How does a binder cover a surface that is greasy in one place and charged in the next? On this bacterial helix-turn-helix transcriptional regulator, helices present small residues, prolines and aromatic rings, while the neighbouring strands carry lysines and an arginine. A nanobody has to bury nonpolar surface here without stranding polar groups.

Target: MTDTVRDIFLAFVRVHILYHAAHERIFGAGMAEELGRHGYTLSPGTLYPLLHRLELEGLLVSESEVVGGKVRKYYVATDRGREVLAEIRPKLSELVGEALPHEPNAAARTKSSRTTRR

Starting nanobody: QVQLVESGGGVVQPGRSLRLSCAASGSLSSNTIMGWYRQAPGKQRELVASIFSSGDEINYADSVKGRFTISRDNSKNTMYLQMNSLKPEDTAVYYCYAFEFDASGKYFSDDEEYWGQGTQVTVSS

Predicted starting complex, target first:
């Protein structure tokens, strides 16, 4: 994987993390499993620094709980994290419209395209 | 088990410097994130700096960038936070923190979080 492709995928991972943290409490192992369902296989050595960086940036806040005799760190999105997620959404919509290989409403446009001679 | 012991806190005037130390007793795995949290009265604690065990990945909160420097001496199992140009808003209890995860780096089990007792930093006129 090139450095550029890795950086892009890690940016997508950060958006996934913000989204889930805005809707529920997340923790490392649970987030790794969720990312795995989206095709991202991250090691603890990659995921935990990402979580800590998001906390340092003020986008997440953490709390600690004892679960099964061990301390588990949970993250939730801050108000700033929710604002950032909201700022990202329109840019994602624009990017999807340009980057994906198919056009929405192809059937409707086929009618219109056939008649656009003037 | 691992214990973290902070030192170096104190009372200083604005614009001055302090250096915090965090000594780890016991053995930490090669996959450890260390850092400093701080908590002012009535506020949530906040992570201000972190360093991966290799020293290759260092991150800072925006509020301390350019003023604080985190470093680690792995041979002494000690982490440092050099705090320059201190401001009254830096007043807080500073906690040494370590997050240890699976030595293989492949599984998300057996993760452990360690906290120091805290050291007071007061920046006052």
């Amino acid at each position: 994987m090139t450095d550029t492709v890795r950086d892009i995928f890690l940016a997508f991972v950060r958006v996934h993390i913000l989204y889930h943290a805005a809707h529920e409490r997340i923790f490392g192992a649970g987030m790794a499993e969720e990312l795995g369902r989206h095709g991202y296989t991250l090691s603890p050595g990659t995921l935990y620094p990402l979580l800590h960086r998001l906390e340092l940036e003020g986008l997440l806040v953490s709390e600690s709980e004892v679960v099964g005799g061990k301390v588990r760190k949970y993250y939730v999105a801050t108000d700033r994290g929710r604002e950032v997620l909201a700022e990202i959404r329109p840019k994602l919509s624009e990017l999807v419209g340009e980057a994906l290989p198919h056009e929405p409403n192809a059937a409707a446009r086929t009618k219109s395209s056939r008649t656009t001679r003037r | 088990q691992v214990q973290l012991v902070e030192s170096g806190g104190g009372v200083v005037q604005p614009g001055r410097s302090l250096r915090l130390s965090c000594a780890a007793s016991g053995s930490l795995s090669s996959n450890t994130i260390m850092g400093w949290y701080r908590q002012a009265p009535g506020k949530q604690r906040e992570l201000v700096a972190s360093i991966f065990s290799s020293g290759d990945e260092i991150n800072y909160a925006d509020s301390v960038k350019g003023r604080f420097t985190i470093s680690r001496d792995n041979s002494k199992n000690t982490m440092y936070l050099q705090m320059n140009s201190l401001k009254p808003e830096d007043t807080a209890v500073y906690y040494c923190y370590a997050f240890e995860f699976d030595a293989s780096g492949k599984y998300f089990s057996d993760d452990e979080e360690y906290w120091g007792q805290g050291t007071q930093v007061t920046v006052s006129s």

Numbering is sequential along each chain and follows no antibody scheme. Every structure is a model, and every verdict on binding comes from a computed assessment of the interface, never a measurement. Mutations are always in the nanobody, and each design builds on the best so far, called the baseline.

## Design 1

What happens with Y97L and D110G, both in CDR3?

Prediction: The design ranks far worse. Baseline Y97 hydrogen-bonds to target H52 and K73, while D110 only grazes K70. Leucine cannot make those bonds, a plausible cost, but the model places this variant too uncertainly to assign blame.

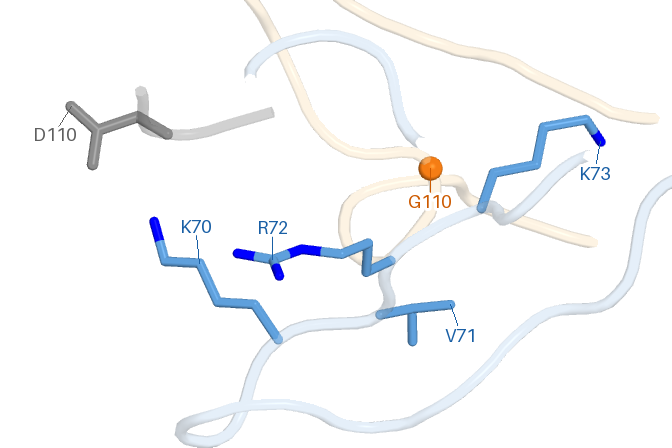
D110G overlaid on the earlier pose near target K70 and K73, with the old side chain gray, the new orange and the target blue. These views use one predicted model apiece and draw its polar contacts as dashes; the discussion ignores those that don't recur across predictions.

## Design 2

And Y97A, paired with E112S in the same loop?

Prediction: Again far worse, with no reliable pose. Alanine gives up the ring that rests on target H52, along with the hydroxyl. Since E112 has no lasting target contact, suspicion falls on losing Y97.

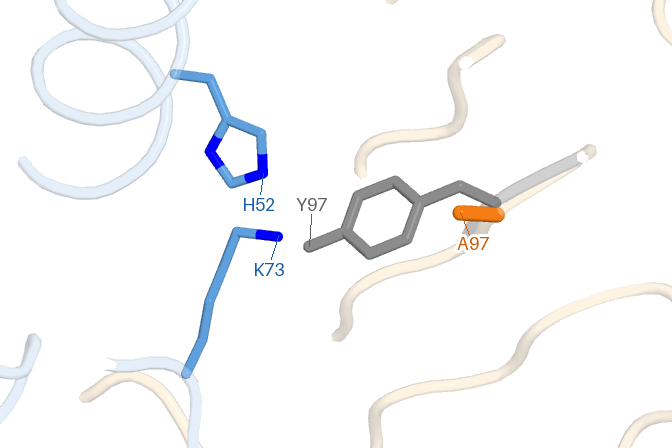
Y97A overlaid on the earlier pose beside target H52 and K73.

## Design 3

Can leucine replace a CDR3 glutamate, as in E113L?

Prediction: It is expected to hurt. E113 hydrogen-bonds to target S64, lies against V71 and forms a salt bridge with K73. The new pose is uncertain, but leucine can offer only the nonpolar part of that arrangement.

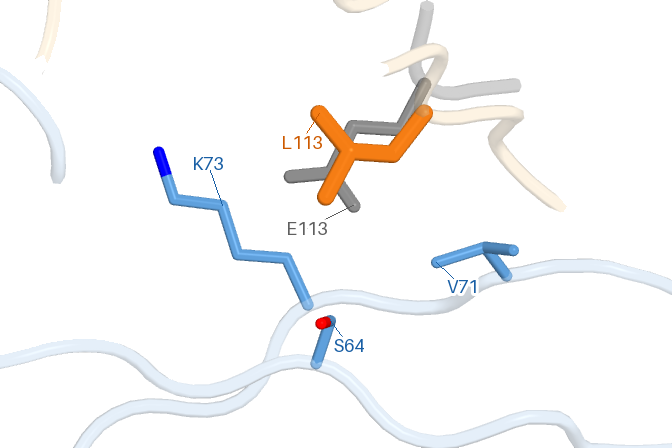
E113L with target S64, V71 and K73.

## Design 4

What about enlarging two residues, with N59Q in CDR2 and Y107W in CDR3?

Prediction: This is a poorer predicted binder. N59 only brushes target R53 and L56, as Y107 does P44. Such faint contacts, and an unsettled new pose, leave the decline unexplained.

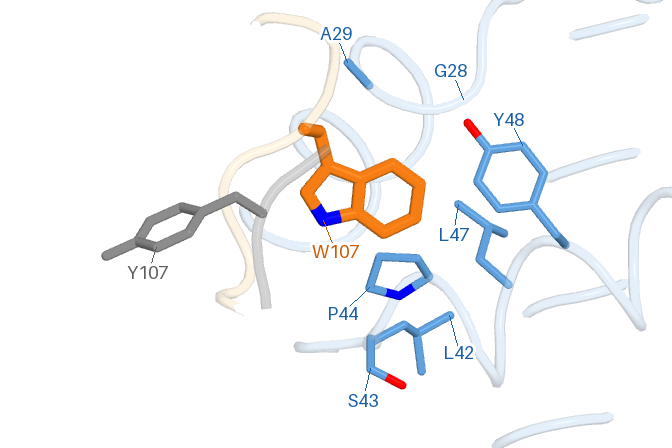
Y107W near target S43, P44 and Y48.

## Design 5

Does reversing a CDR3 charge with D110K matter?

Prediction: The design underperforms in silico. D110 sits just within reach of target K70, so a lysine here may trade attraction for repulsion. No dependable pose emerges to confirm that.

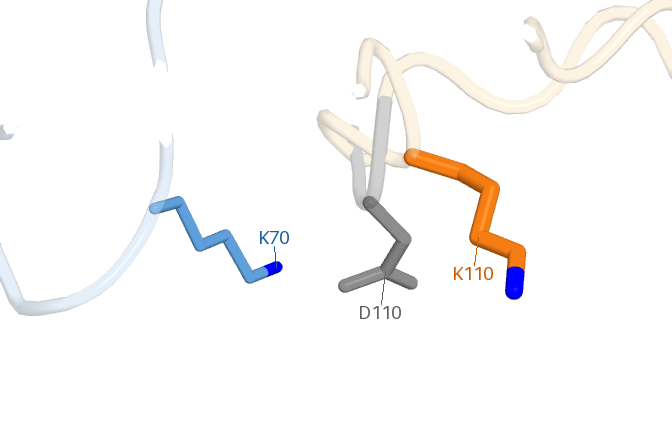
D110K beside target K70.

## Design 6

Suppose D110E keeps that charge while D111W adds a ring next door?

Prediction: The pair ranks far worse and cannot be placed with confidence. D111 lies against target Y48 and hydrogen-bonds to it. A bulky indole there seems more disruptive than a longer acid near K70, though the effects are not separated.

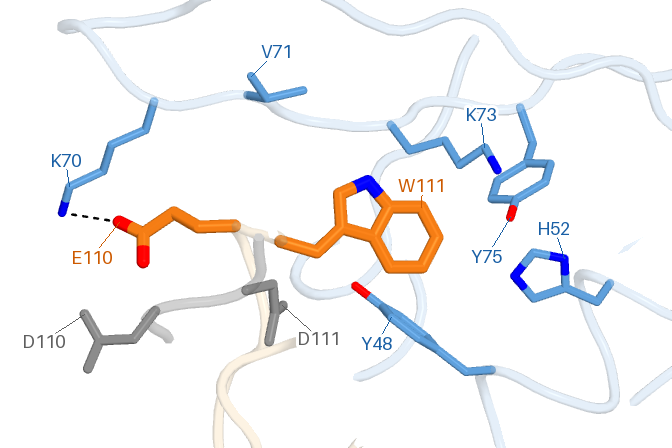
D111W and D110E near target Y48, K70 and K73.

## Design 7

How do two hydroxyls fare in CDR3, through F108Y and D110S?

Prediction: They are expected to hurt greatly. F108 nestles among target A29, A32, S43, P44, L47 and Y48, a mostly nonpolar pocket where a hydroxyl may find neither room nor partner. Serine also removes the charge near K70, and the resulting pose is uncertain.

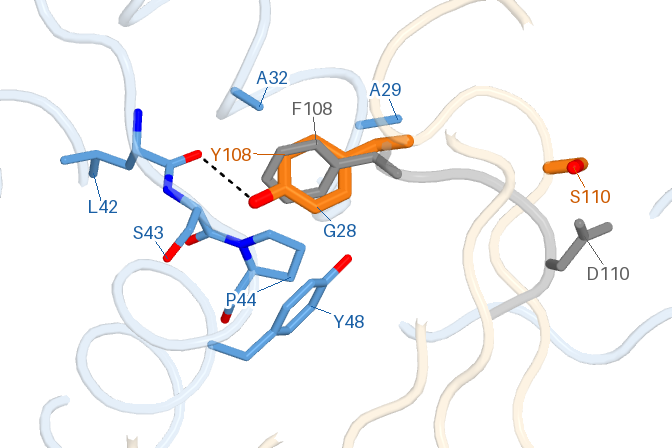
F108Y and D110S, with target A29, A32, P44 and Y48.

## Design 8

Is E113D, one methylene shorter, an even swap?

Prediction: It ranks far worse, without a trustworthy pose. Aspartate keeps the charge but may be too short to reach target S64 and K73 while covering V71. Together with leucine, it suggests that both length and charge count.

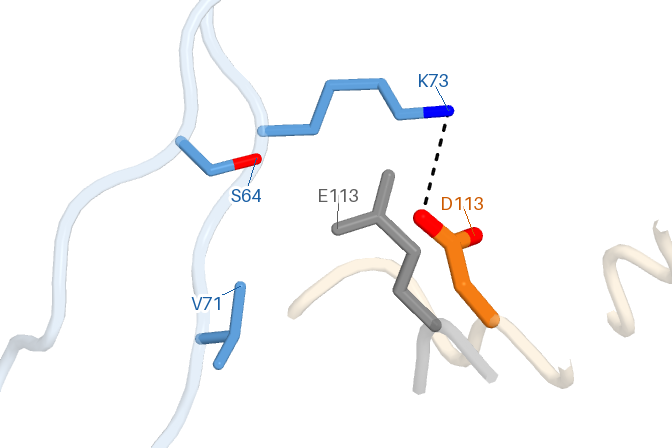
E113D with target S64, V71 and K73.

## Design 9

What do two isoleucines do, F52I in CDR2 and K106I in CDR3?

Prediction: They make a poorer predicted binder. F52 rests on target P49, and K106 scarcely meets P44. A β-branched side chain may cover proline less well than a flat ring, but the pose is unresolved and either mutation could be responsible.

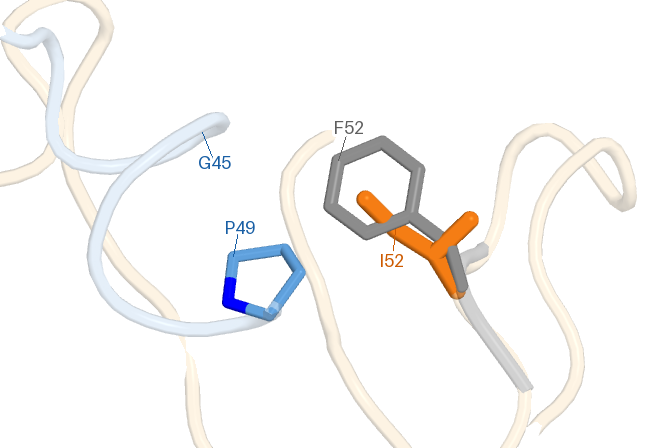
F52I overlaid on the earlier pose near target G45 and P49.

## Design 10

How about exchanging a CDR3 ring for a flexible cation, Y107K?

Prediction: The design ranks far better and becomes the baseline. Tyrosine and lysine alike only skim target P44, so contacts do not explain the gain. An effect on the loop's shape is one possibility.

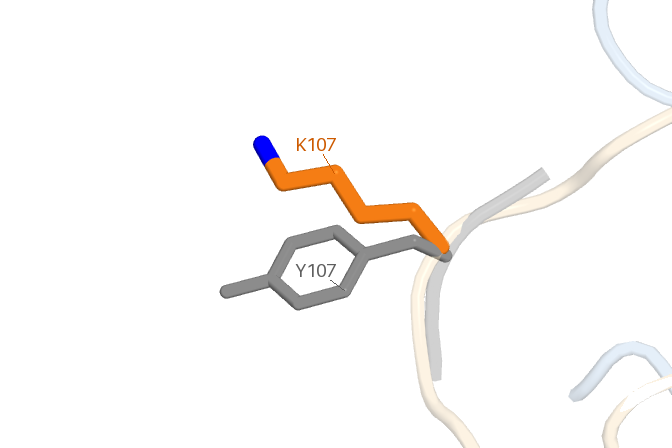
Y107K, with no target residue close enough to draw.

## Design 11

With K107 in place, what follows from S109G and D111E in CDR3?

Prediction: The pair outperforms the baseline in silico, and both are kept. In the K107 baseline, the S109 backbone hydrogen-bonds to target Y48, and D111 lies against K70. Now G109 has no steady contact, while E111 packs against Y48 and hydrogen-bonds to both it and the K73 backbone. D110 gains a salt bridge with K70, although framework R45 loses its bond to target S64. Glutamate's reach and glycine's flexibility may both contribute.

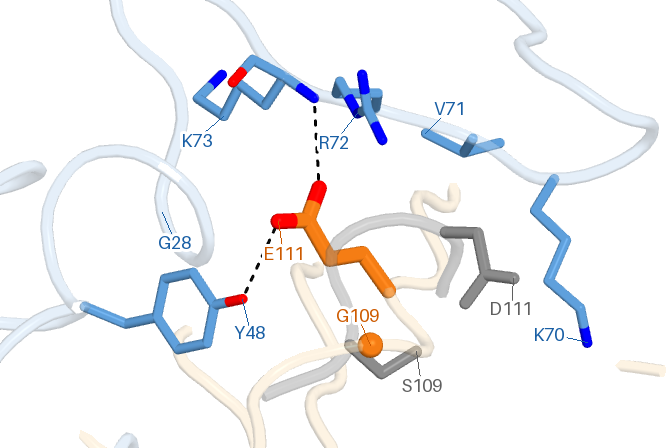
D111E and S109G near target Y48, K70 and K73.

## Design 12

Can smaller polar residues replace two CDR3 rings, with Y97D and F108T?

Prediction: The result ranks far worse. D97 makes a salt bridge with target K73 in place of tyrosine's hydrogen bonds to H52 and K73. T108 loses hold of the pocket that phenylalanine fills. One new ion pair probably cannot repay those losses.

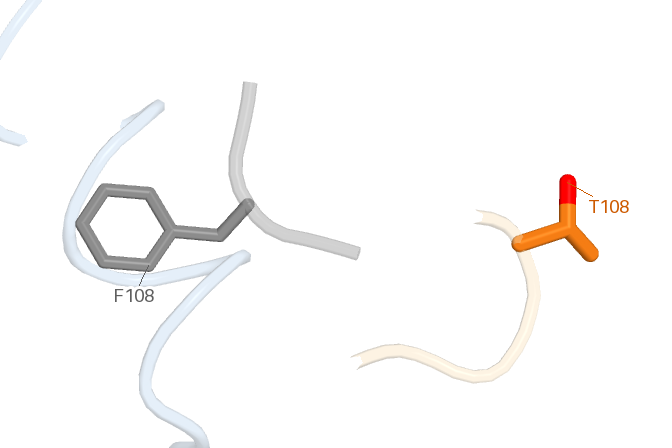
F108T, with the old binder overlaid on the new pose and no target residue close enough to draw.

## Design 13

What comes of S53V in CDR2 with K106G in CDR3?

Prediction: This is a better predicted binder, and the new baseline carries both mutations. Position 53 has no steady target contact before or after. G106 comes lightly up to target S43 and P44, which K106 does not, and binder F52 gains contact with G45. The loops may settle closer, but neither mutation can be credited alone.

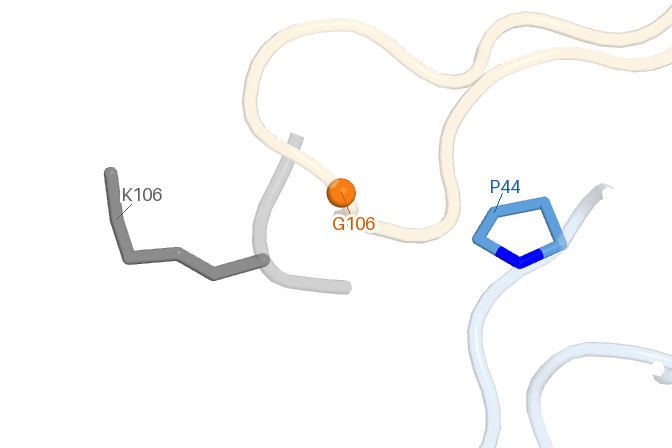
K106G near target P44, with the old binder overlaid on the new pose.

## Design 14

What if S50Y and F52L move a ring along CDR2?

Prediction: The design ranks about level, so the baseline stays. S50 only grazes target L56, whereas Y50 lies against H52, R53 and L56 and hydrogen-bonds to the P49 backbone. L52 keeps P49 but loses G45. Gain and loss may cancel.

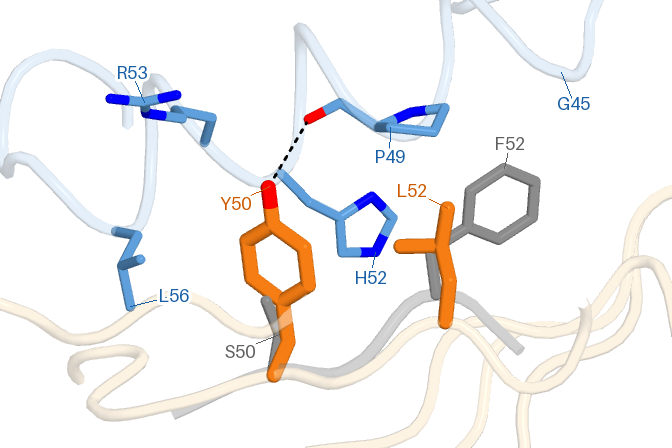
S50Y and F52L with target G45, P49, H52, R53 and L56.

## Design 15

And S50P with F52I at those same positions?

Prediction: These underperform in silico. P50 gains packing against target L56, but I52 holds only P49 and lets go of G45. Binder contacts with target V61, P44 and K70 also thin out, and proline may strain the local backbone.

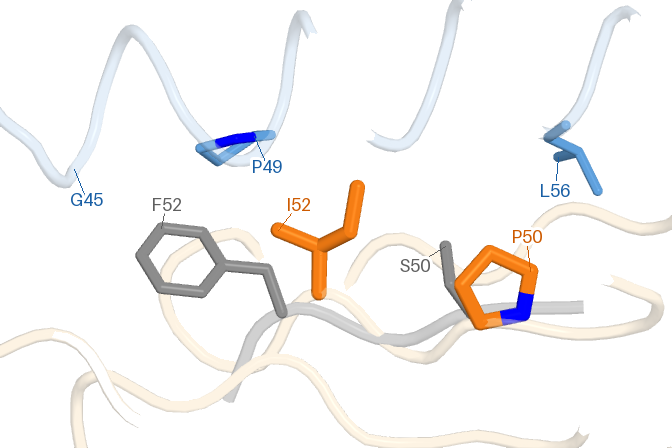
F52I and S50P with target G45, P49 and L56.

## Design 16

Do more polar residues suit CDR1 and CDR3, as in I33H and F99Y?

Prediction: They are expected to hurt badly. I33 covers target Y48, P49 and H52, but H33 loses Y48. F99 covers Y48, H52 and K73, but Y99 loses H52. This shared patch appears to prefer nonpolar cover, though the two effects remain entangled.

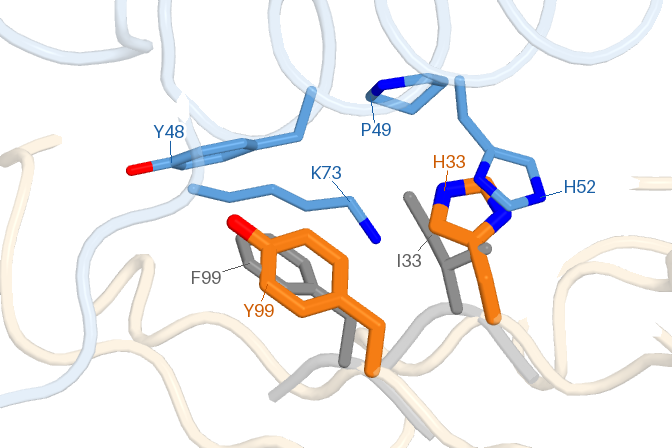
I33H and F99Y with target Y48, P49, H52 and K73.

## Design 17

What if F99R and F108L replace two CDR3 phenylalanines?

Prediction: The design ranks far worse and finds no convincing pose. Arginine would bring positive charge beside target K73, and leucine has less surface to fill the pocket between A29 and Y48. Either could be costly.

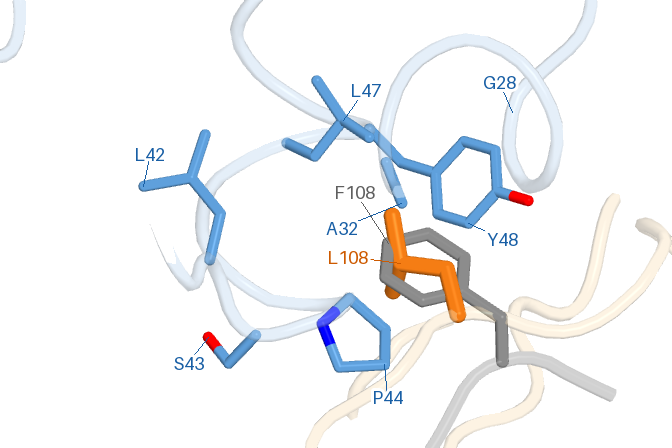
F108L with target A32, P44, L47 and Y48.

## Design 18

How does S50D in CDR2 combine with E113M in CDR3?

Prediction: This is a much poorer predicted binder. M113 only brushes target S64, V71 and K73, without glutamate's hydrogen bond or salt bridge. D50 brings a charge near H52 and L56 with little contact, and binder I33 slips off Y48 and P49. The decline fits the other replacements of E113, though D50 may share the blame.

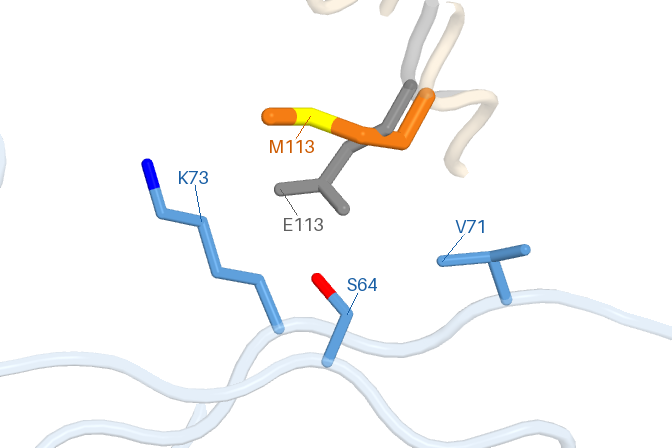
E113M with target S64, V71 and K73.

## What the target wants

The best overall is design 13, which carries S53V, K106G, Y107K, S109G and D111E. It ranks far better than the start, and its interface is predicted with confidence.

Final nanobody: QVQLVESGGGVVQPGRSLRLSCAASGSLSSNTIMGWYRQAPGKQRELVASIFVSGDEINYADSVKGRFTISRDNSKNTMYLQMNSLKPEDTAVYYCYAFEFDASGGKFGDEEEYWGQGTQVTVSS

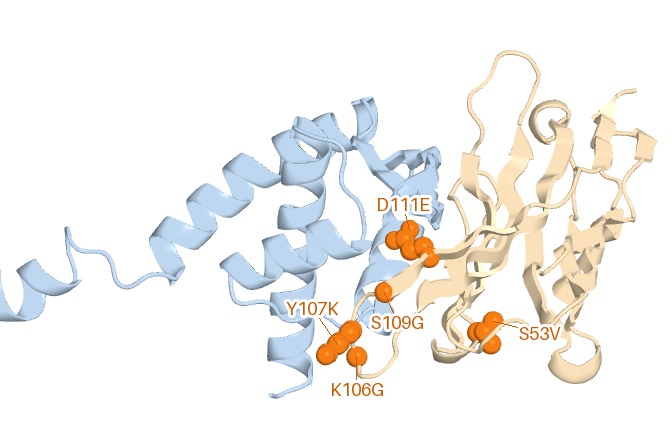
The final complex, with the target pale blue, the binder pale orange and side chains that differ from the start as orange spheres.

On the helices, the predictions favor nonpolar cover: binder F108 in the pocket, I33 and F99 over target Y48 and H52, and F52 and F101 around G45. Binder Y97 adds hydrogen bonds to target H52 and K73, while framework Y37 and L47, never varied, meet target E55. The evidence for the mutated positions in this group comes from paired changes.

Toward the strands, the predictions favor acids of suitable reach: binder D110 by target K70, E111 linking Y48 to the K73 backbone, and E113 between S64 and K73. At the edge, they favor K107, for reasons the contacts leave open, and glycines at 106 and 109 alongside their partner mutations.

They argue against shortening or neutralizing E113, putting positive charge at 110, removing the ring at 97, and making the side chains at 33, 99 or 108 smaller or more polar.